# Side-chain changes in an antibody Fv against a bacterial DUF1971 protein

The target is a bacterial DUF1971 domain-containing protein. The site modelled for the antibody spans strands and loops, mixing charged side chains with aromatic and other nonpolar surfaces.

Target sequence: MDRHDRPQPYASSPVFDQHNLPDALRREHRTKPGVWGVVRALDGHIRLCFSDGSPDQHVAPGAPGLLLPDQPHWVYPSEAFRMQVDFYDIAPDMKTISADIAS

Starting Fv: VH: EVQLVQSGAEVKKPGESLKISCKGSGYSFRHPLLGWVRQMPGKGLEWMGDIILRSGVTTYSEKFKVQVTISADKSISTAYLQWSSLKASDTAMYYCARESPVPLDGPGFYIDYWGQGTLVTVSS VL: DIVMTQTPLSLSVTPGQPASISCRSSQSLLDSYGDANLHWYLQKPGQSPQLLIYKVSNRASGVPDRFSGSGSGTDFTLKISRVEAEDVGVYYCSQGNIDEFTFGQGTKVEIK

Backbone model:
């Protein structure tokens, strides 16, 4: 297996900001079974919250958040922010993703 | 070019088992998600469920959840639809469908490519 | 379950005239990301279905611009500005969310 076989997202959300973030993302929702999400902050920060007892994740540039398949969650962003969600059909490599963003 | 090639027509009796297949090829996309759609004679389209080829994770329509099994062999890019015991009411056309990994703006899914269909006839 | 209701179920159109098909969902089709997951398919006689319009108003590759989609929330419309002989077949609206896809009953379009 070479570097070309790293997990890649199959789709991504639009870039959301304080003006276009859908209200539904502020309420409990989940991904399709078998689908992970990676939440990236392009600007500002986002608190990624869960109802299953998982601790909050603080998402910031260089510090992406992880959504597990079928995991209920919602977002609580800063007043000004830009974020994007990448969707994966295989477990994302969070160490590699964090390193790529930091470069 | 994306192609979904399904196995040939089947004539079966009630109580028999059956497994039909759909082989995908020509994918330029990273992630094939394959679904099955039933069309009973003279009727509309009914989504049955889908499978993520790489992980084998399935999602079923509630109506079909206990009636069929969806499976895959990712080494040959093939999804399967199978019945353990066919009924006459299973007589229908069955379409393989590629569900999007293409849309870049949300987790929603639509069907962008369809197989040629497999006619299954179950009669006594 | 989300129920998709099409009207009319059958439509007979003089060539060159417009046609309009309505699709109503029992629940809002907005997903968590603000997209309306309403799609249209055409099944020509003897053929597999094919994608016509995705996410309300986006034409699939190769679909003529005489086809257009509109709507929001629970009410959606497919319009054909000038019906041609090749447009005959059964039109289906659908929705797809994380749990399931559902289709409308279909609208059969014929030429008079």
């Amino acid at each position: 297996m070479d570097r070309h076989d790293r997990p890649q997202p199959y789709a991504s959300s639009p870039v959301f900001d304080q003006h276009n973030l859908p209200d539904a993302l502020r309420r409990e929702h989940r991904t399709k079974p078998g689908v992970w999400g990676v939440v990236r902050a392009l600007d500002g920060h986002i608190r990624l919250c869960f109802s299953d007892g998982s601790p909050d994740q603080h998402v910031a540039p260089g510090a992406p958040g992880l959504l597990l398949p079928d995991q209920p969650h919602w977002v609580y962003p800063s007043e000004a922010f830009r974020m994007q969600v990448d969707f994966y059909d295989i477990a994302p490599d969070m160490k590699t993703i964090s390193a790529d963003i930091a470069s | 070019e994306v192609q979904l090639v399904q196995s040939g027509a089947e004539v079966k009796k009630p109580g028999e088992s059956l497994k039909i297949s759909c082989k995908g090829s020509g994918y330029s996309f990273r992630h094939p998600l394959l679904g099955w759609v039933r069309q009973m004679p003279g009727k509309g389209l009914e989504w049955m469920g889908d499978i993520i080829l790489r992980s084998g994770v399935t999602t079923y329509s509630e109506k079909f959840k206990v009636q069929v099994t969806i499976s895959a062999d990712k080494s040959i890019s093939t999804a399967y639809l199978q019945w353990s015991s066919l009924k006459a009411s299973d007589t229908a056309m069955y379409y393989c469908a590629r569900e999007s990994p293409v849309p870049l703006d949300g987790p929603g899914f639509y069907i962008d490519y369809w197989g040629q269909g497999t006619l299954v006839t179950v009669s006594s | 379950d989300i129920v998709m209701t099409q009207t009319p179920l059958s439509l007979s159109v003089t060539p060159g005239q417009p046609a309009s098909i309505s699709c109503r969902s029992s629940q809002s089709l907005l997903d968590s990301y603000g997209d309306a997951n309403l799609h249209w398919y055409l099944q020509k006689p003897g053929q597999s279905p094919q994608l016509l319009i995705y996410k309300v108003s986006n034409r699939a590759s190769g679909v003529p611009d005489r086809f257009s989609g509109s709507g929001s929330g629970t009410d959606f419309t497919l319009k054909i500005s000038r019906v041609e002989a090749e447009d005959v077949g059964v039109y289906y609206c659908s929705q797809g969310n994380i749990d399931e896809f559902t289709f409308g009953q279909g609208t059969k379009v014929e030429i008079k």

All structures and binding changes described here come from computation, not laboratory measurement. Residues are numbered sequentially along each chain, and the antibody's are marked heavy or light. Each trial is compared with the parent, the best design up to that point.

## Trial 1: heavy G106P

Heavy G106, in CDR-H3, has no stable contact with the target. With G106P, the binder is predicted to bind far less avidly. The variant cannot be placed reliably on the target. Proline restricts the backbone where glycine leaves it free, so it may exclude a loop shape this parent needs.

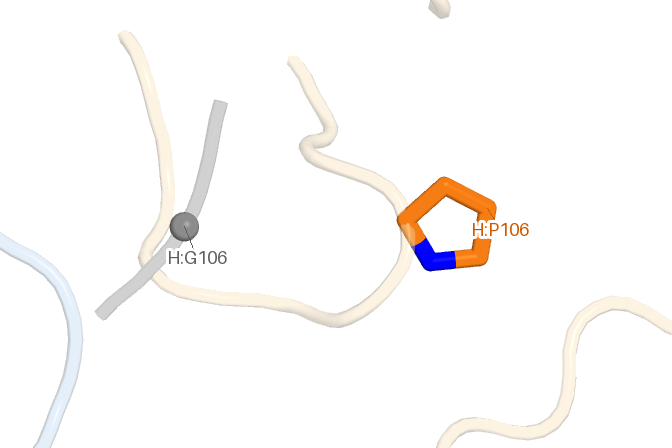
Heavy G106P is overlaid on the parent's pose, old residue gray and new orange, with no target residue (blue in other close-ups) near enough to draw. Here and below, any dashes link polar atoms that lie close in one sampled model; only those that persist from model to model count as bonds in the text.

## Trial 2: heavy P101M

Heavy P101, also in CDR-H3, rests against target Y10. The P101M variant probably binds about as strongly, according to the prediction, and is not kept. Methionine only grazes target Y10 and K32, while light I98 gains a backbone hydrogen bond to target K32 that may offset the looser packing.

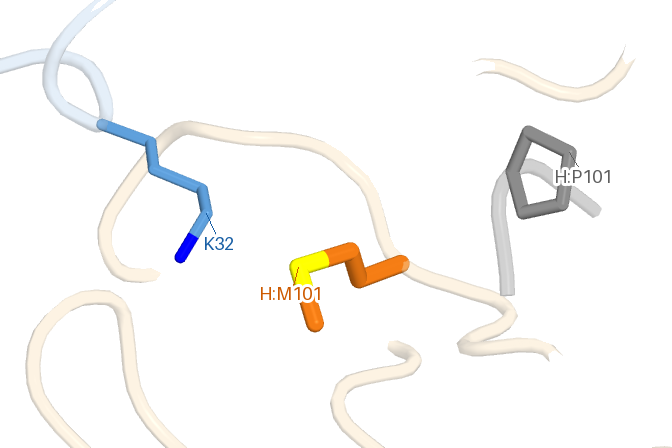
Heavy P101M is shown with target K32, the parent overlaid on the new pose.

## Trial 3: heavy V57D

Heavy V57 in CDR-H2 covers target P33 and G34. Following V57D, the complex shows severely impaired binding in the model. No dependable pose emerges. A likely cause is the cost of stripping water from a carboxylate against two residues that offer no countercharge.

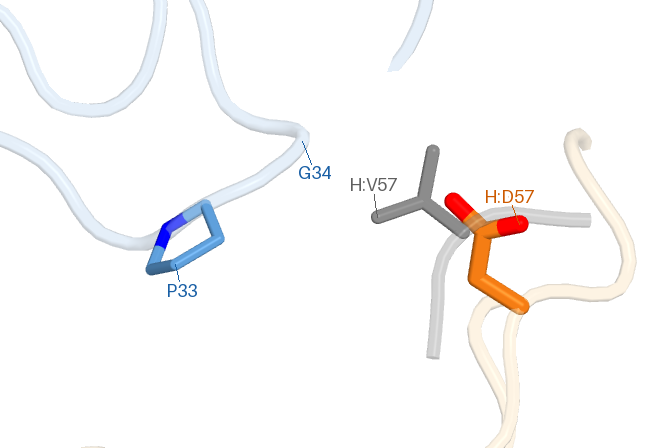
Heavy V57D is shown with target P33 and G34.

## Trial 4: light I98D

Light I98 in CDR-L3 lies against target R30 and K32. If I98D is tested, it is expected to come out behind the parent. Its binding geometry is uncertain. Although both target residues are positive, arginine and lysine also have hydrocarbon stems, and these may be better served by isoleucine than by a short acid.

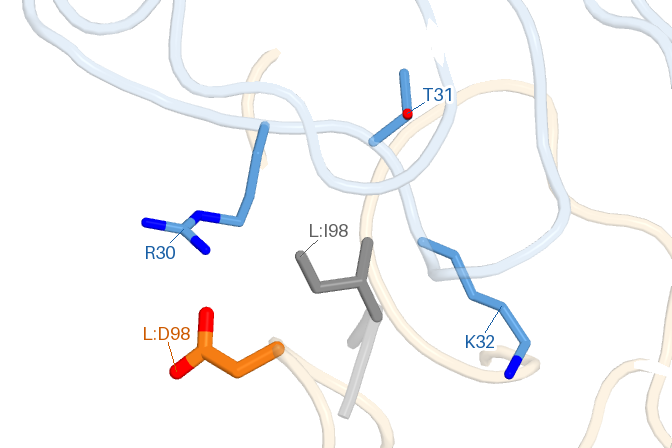
Light I98D is shown with target R30, T31 and K32.

## Trial 5: heavy S55K

Heavy S55 in CDR-H2 just brushes target D89. With S55K, the binder may well bind much less avidly, the model suggests. There is no trustworthy pose to inspect. Lysine could in principle pair with the aspartate, but it may be too long for the space available.

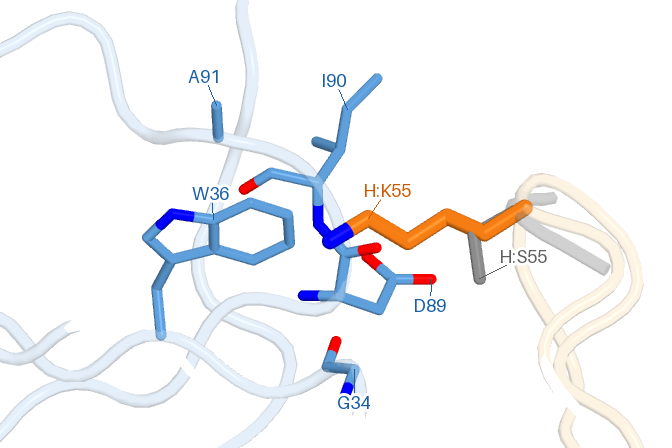
Heavy S55K is overlaid on the parent's pose beside target G34, W36, D89, I90 and A91.

## Trial 6: heavy R54W

Heavy R54 in CDR-H2 forms a salt bridge with target D89 and leans on both that residue and target I90. The R54W variant is computed to bind far less strongly. Its position on the target is unresolved. Tryptophan cannot supply the charge, and its rigid ring probably fits poorly where a flexible chain lay.

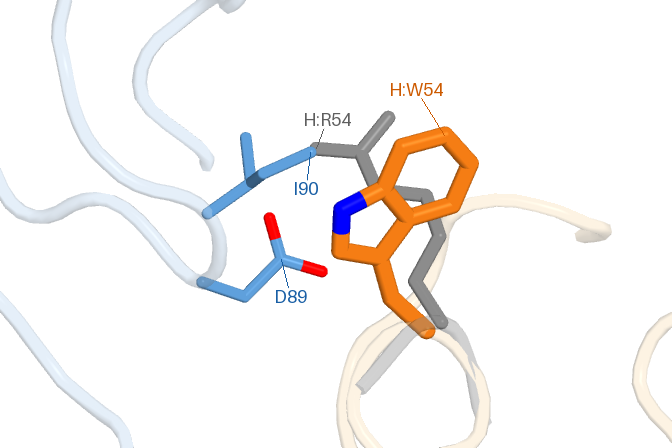
Heavy R54W is overlaid on the parent's pose beside target D89 and I90.

## Trial 7: heavy R54S

Serine now replaces the same arginine, the partner of target D89 and I90. Following R54S, the modelled complex shows impaired binding, though less so than with tryptophan. Serine hydrogen-bonds to target D89, and light I98 gains a backbone hydrogen bond to target K32. A small neutral donor seems to replace only part of what arginine's charge and reach provide.

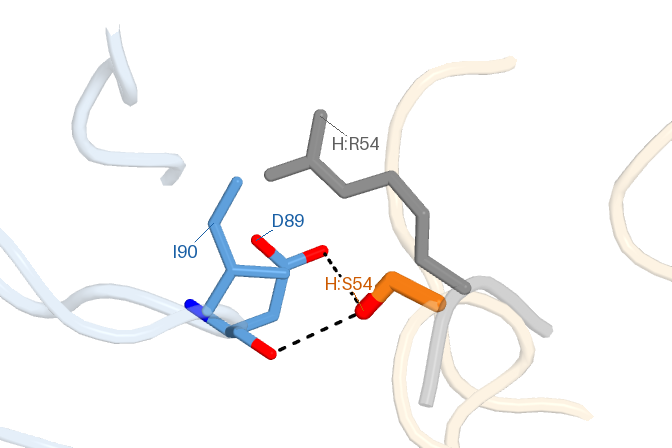
Heavy R54S is shown with target D89 and I90.

## Trial 8: heavy F109L

Heavy F109 in CDR-H3 makes no persistent target contact. If F109L is tested, it should come out ahead of the parent, by the prediction. Leucine makes no lasting contact either, but heavy D105 now meets target H29. The benefit may be indirect, with a smaller side chain letting the loop settle differently. This variant becomes the parent.

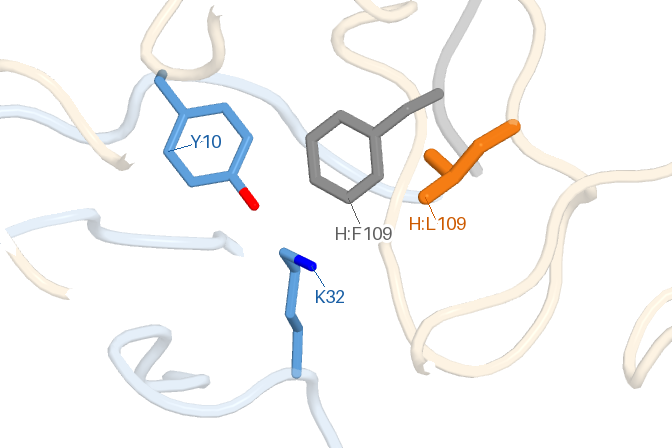
Heavy F109L is shown with target Y10 and K32.

## Trial 9: heavy G106P on the F109L parent

Heavy G106 still has no regular partner on the target. With G106P, the binder is expected to bind less avidly, so glycine stays. Proline finds no partner either, and the contacts do not explain the loss. Backbone restriction remains a possible cause.

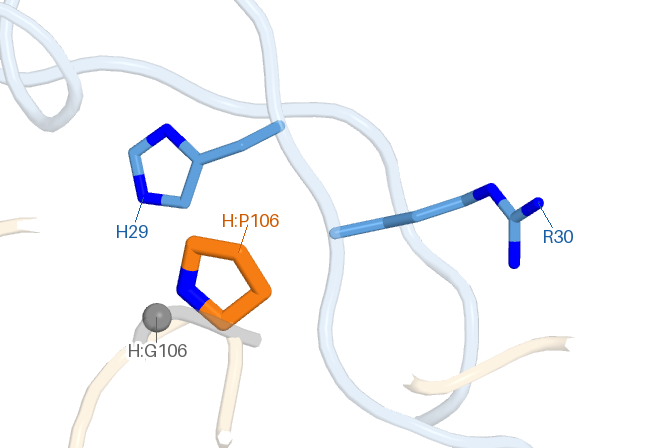
Heavy G106P is shown with target H29 and R30.

## Trial 10: heavy T59Y

Heavy T59 in CDR-H2 hydrogen-bonds to target K32. The T59Y variant is predicted to bind much less strongly. The model reaches no convincing arrangement. Tyrosine also has a hydroxyl, but carries it much farther out, on a ring that probably crowds the lysine.

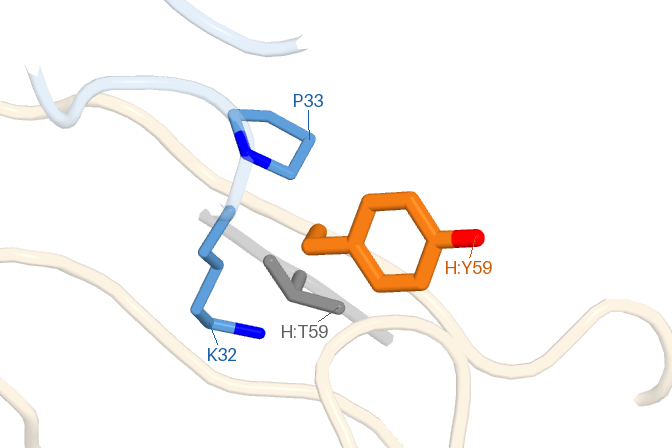
Heavy T59Y is shown with target K32 and P33.

## Trial 11: heavy D50W

Heavy D50 in CDR-H2 makes a salt bridge with target K32. Following D50W, computed binding is greatly impaired. The complex has no well-defined pose. The change removes the lysine's countercharge and adds considerable bulk, and either could account for the loss.

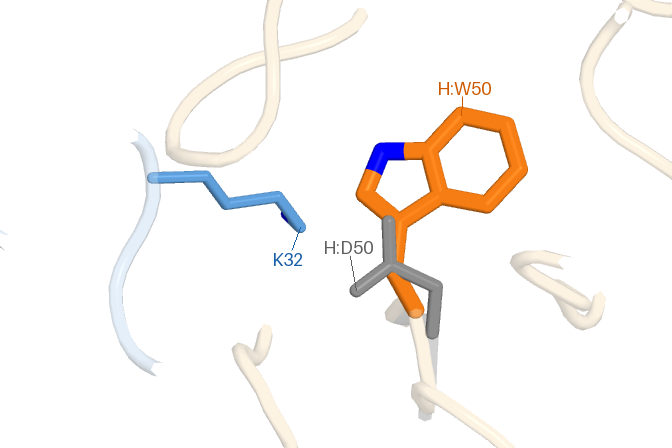
Heavy D50W is overlaid on the parent's pose beside target K32.

## Trial 12: heavy L33F

Heavy L33 in CDR-H1 sits against target K32. If L33F is tested, it is expected to finish ahead of the parent. Phenylalanine reaches target Y10 and V35 as well as K32, and the pose shifts.

In CDR-H3, heavy P101 now meets target A11, heavy P107 meets target F87, and heavy G106 forms a backbone-to-backbone hydrogen bond with target S12. In exchange, heavy T59 loses its hydrogen bond to target K32, heavy R54 its packing against target D89, and heavy D105 its contact with target H29. The broader ring plausibly fills a nonpolar patch and seats CDR-H3 against the target's strands. The parent now carries heavy L33F+F109L.

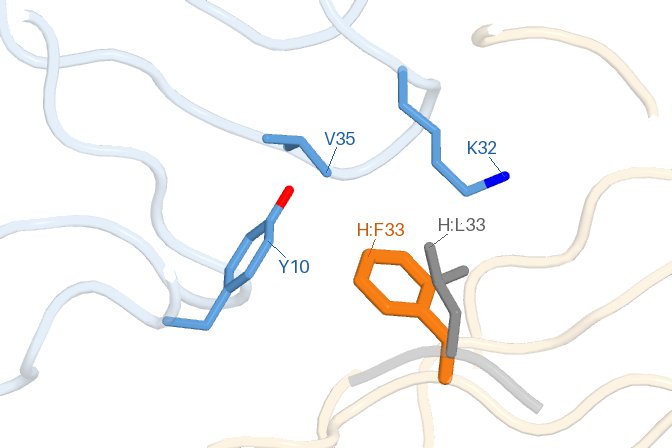
Heavy L33F is shown with target Y10, K32 and V35.

## Trial 13: light Y33N

Light Y33 in CDR-L1 nestles among target S13, F16, L25, V85 and F87. With Y33N, the binder is predicted to bind less avidly. Asparagine holds no stable contact, and the bond between heavy G106 and target S12 disappears, although light I98 gains contact with target T31. A small polar amide probably cannot cover this largely hydrophobic surface.

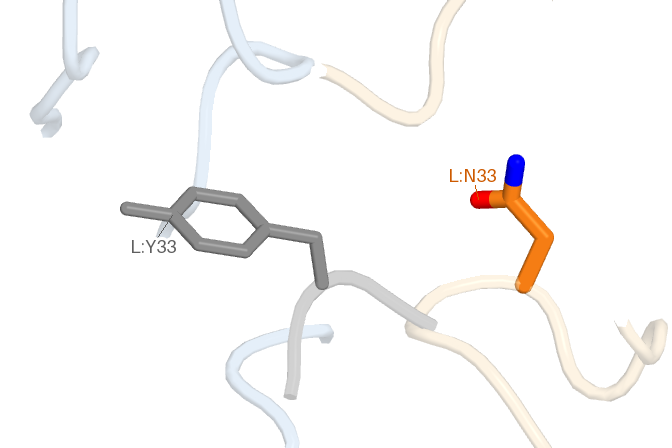
Light Y33N is shown with the parent overlaid on the new pose and no target residue near enough to draw.

## Trial 14: heavy I52L

Heavy I52 in CDR-H2 presses against target G34. The I52L variant probably binds less strongly, judging by the model. Leucine keeps that contact, but CDR-H3 loses its links to target A11, S12 and F87. Because glycine exposes the target's backbone to close packing, moving a branch point here may be enough to tilt the antibody.

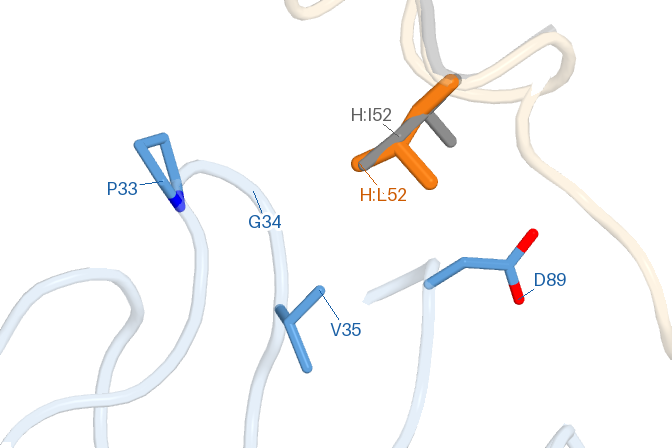
Heavy I52L is shown with target P33, G34, V35 and D89.

## Trial 15: heavy G106P on the L33F+F109L parent

In this parent, the backbone of heavy G106 hydrogen-bonds to that of target S12. Following G106P, the complex shows improved predicted binding, and the change is kept. Proline gives up that bond and only skims target H29, R30 and F87.

Heavy D105 now lies against target F16 and L25, and heavy T59 regains its hydrogen bond to target K32. Light S32 leaves target H29, and light Y33 leaves target S13 and L25. This parent differs from that of trial 9 only by heavy L33F, so the shifted pose may suit a stiffened loop that the earlier pose did not.

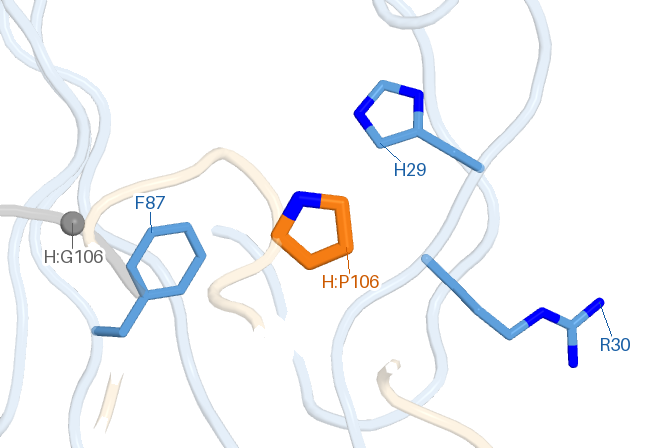
Heavy G106P is shown with target H29, R30 and F87, the parent overlaid on the new pose.

## The resulting design

The best design carries heavy L33F+G106P+F109L and is predicted to bind far better than the starting Fv, with a confidently modelled interface.

Final Fv: VH: EVQLVQSGAEVKKPGESLKISCKGSGYSFRHPFLGWVRQMPGKGLEWMGDIILRSGVTTYSEKFKVQVTISADKSISTAYLQWSSLKASDTAMYYCARESPVPLDPPGLYIDYWGQGTLVTVSS VL: DIVMTQTPLSLSVTPGQPASISCRSSQSLLDSYGDANLHWYLQKPGQSPQLLIYKVSNRASGVPDRFSGSGSGTDFTLKISRVEAEDVGVYYCSQGNIDEFTFGQGTKVEIK

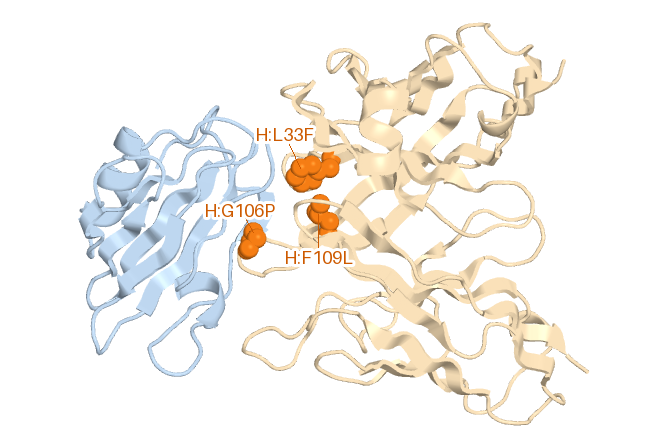
The whole complex shows the target in pale blue, the binder in pale orange and the side chains that differ from the start as orange spheres.

## What this target wants from a binder

The predictions favor surrounding target K32 with an acid at heavy 50, a small hydrogen-bonding side chain at heavy 59 and a nonpolar one at light 98. Phenylalanine at heavy 33 spans that lysine and target Y10. Nearby, target D89 is best matched by arginine at heavy 54, with a small serine at heavy 55. The target's P33–G34 loop is suited by β-branched hydrophobic residues at heavy 52 and 57, and light 33 does better with tyrosine than with asparagine.

In CDR-H3, the predictions favor leucine at heavy 109, which touches target K32 in the final model, while heavy P101, D105 and P107 together cover target Y10, A11, F16, L25 and F87. Proline at heavy 106 is favored only in the parent that already has heavy F33, so a loop constraint must be judged in its context.

The changes to avoid, on these predictions, are large aromatics at heavy 50, 54 and 59, lysine at heavy 55, and aspartate at heavy 57 or light 98. An opposite charge nearby on the target is not, by itself, sufficient reason to add a charged side chain.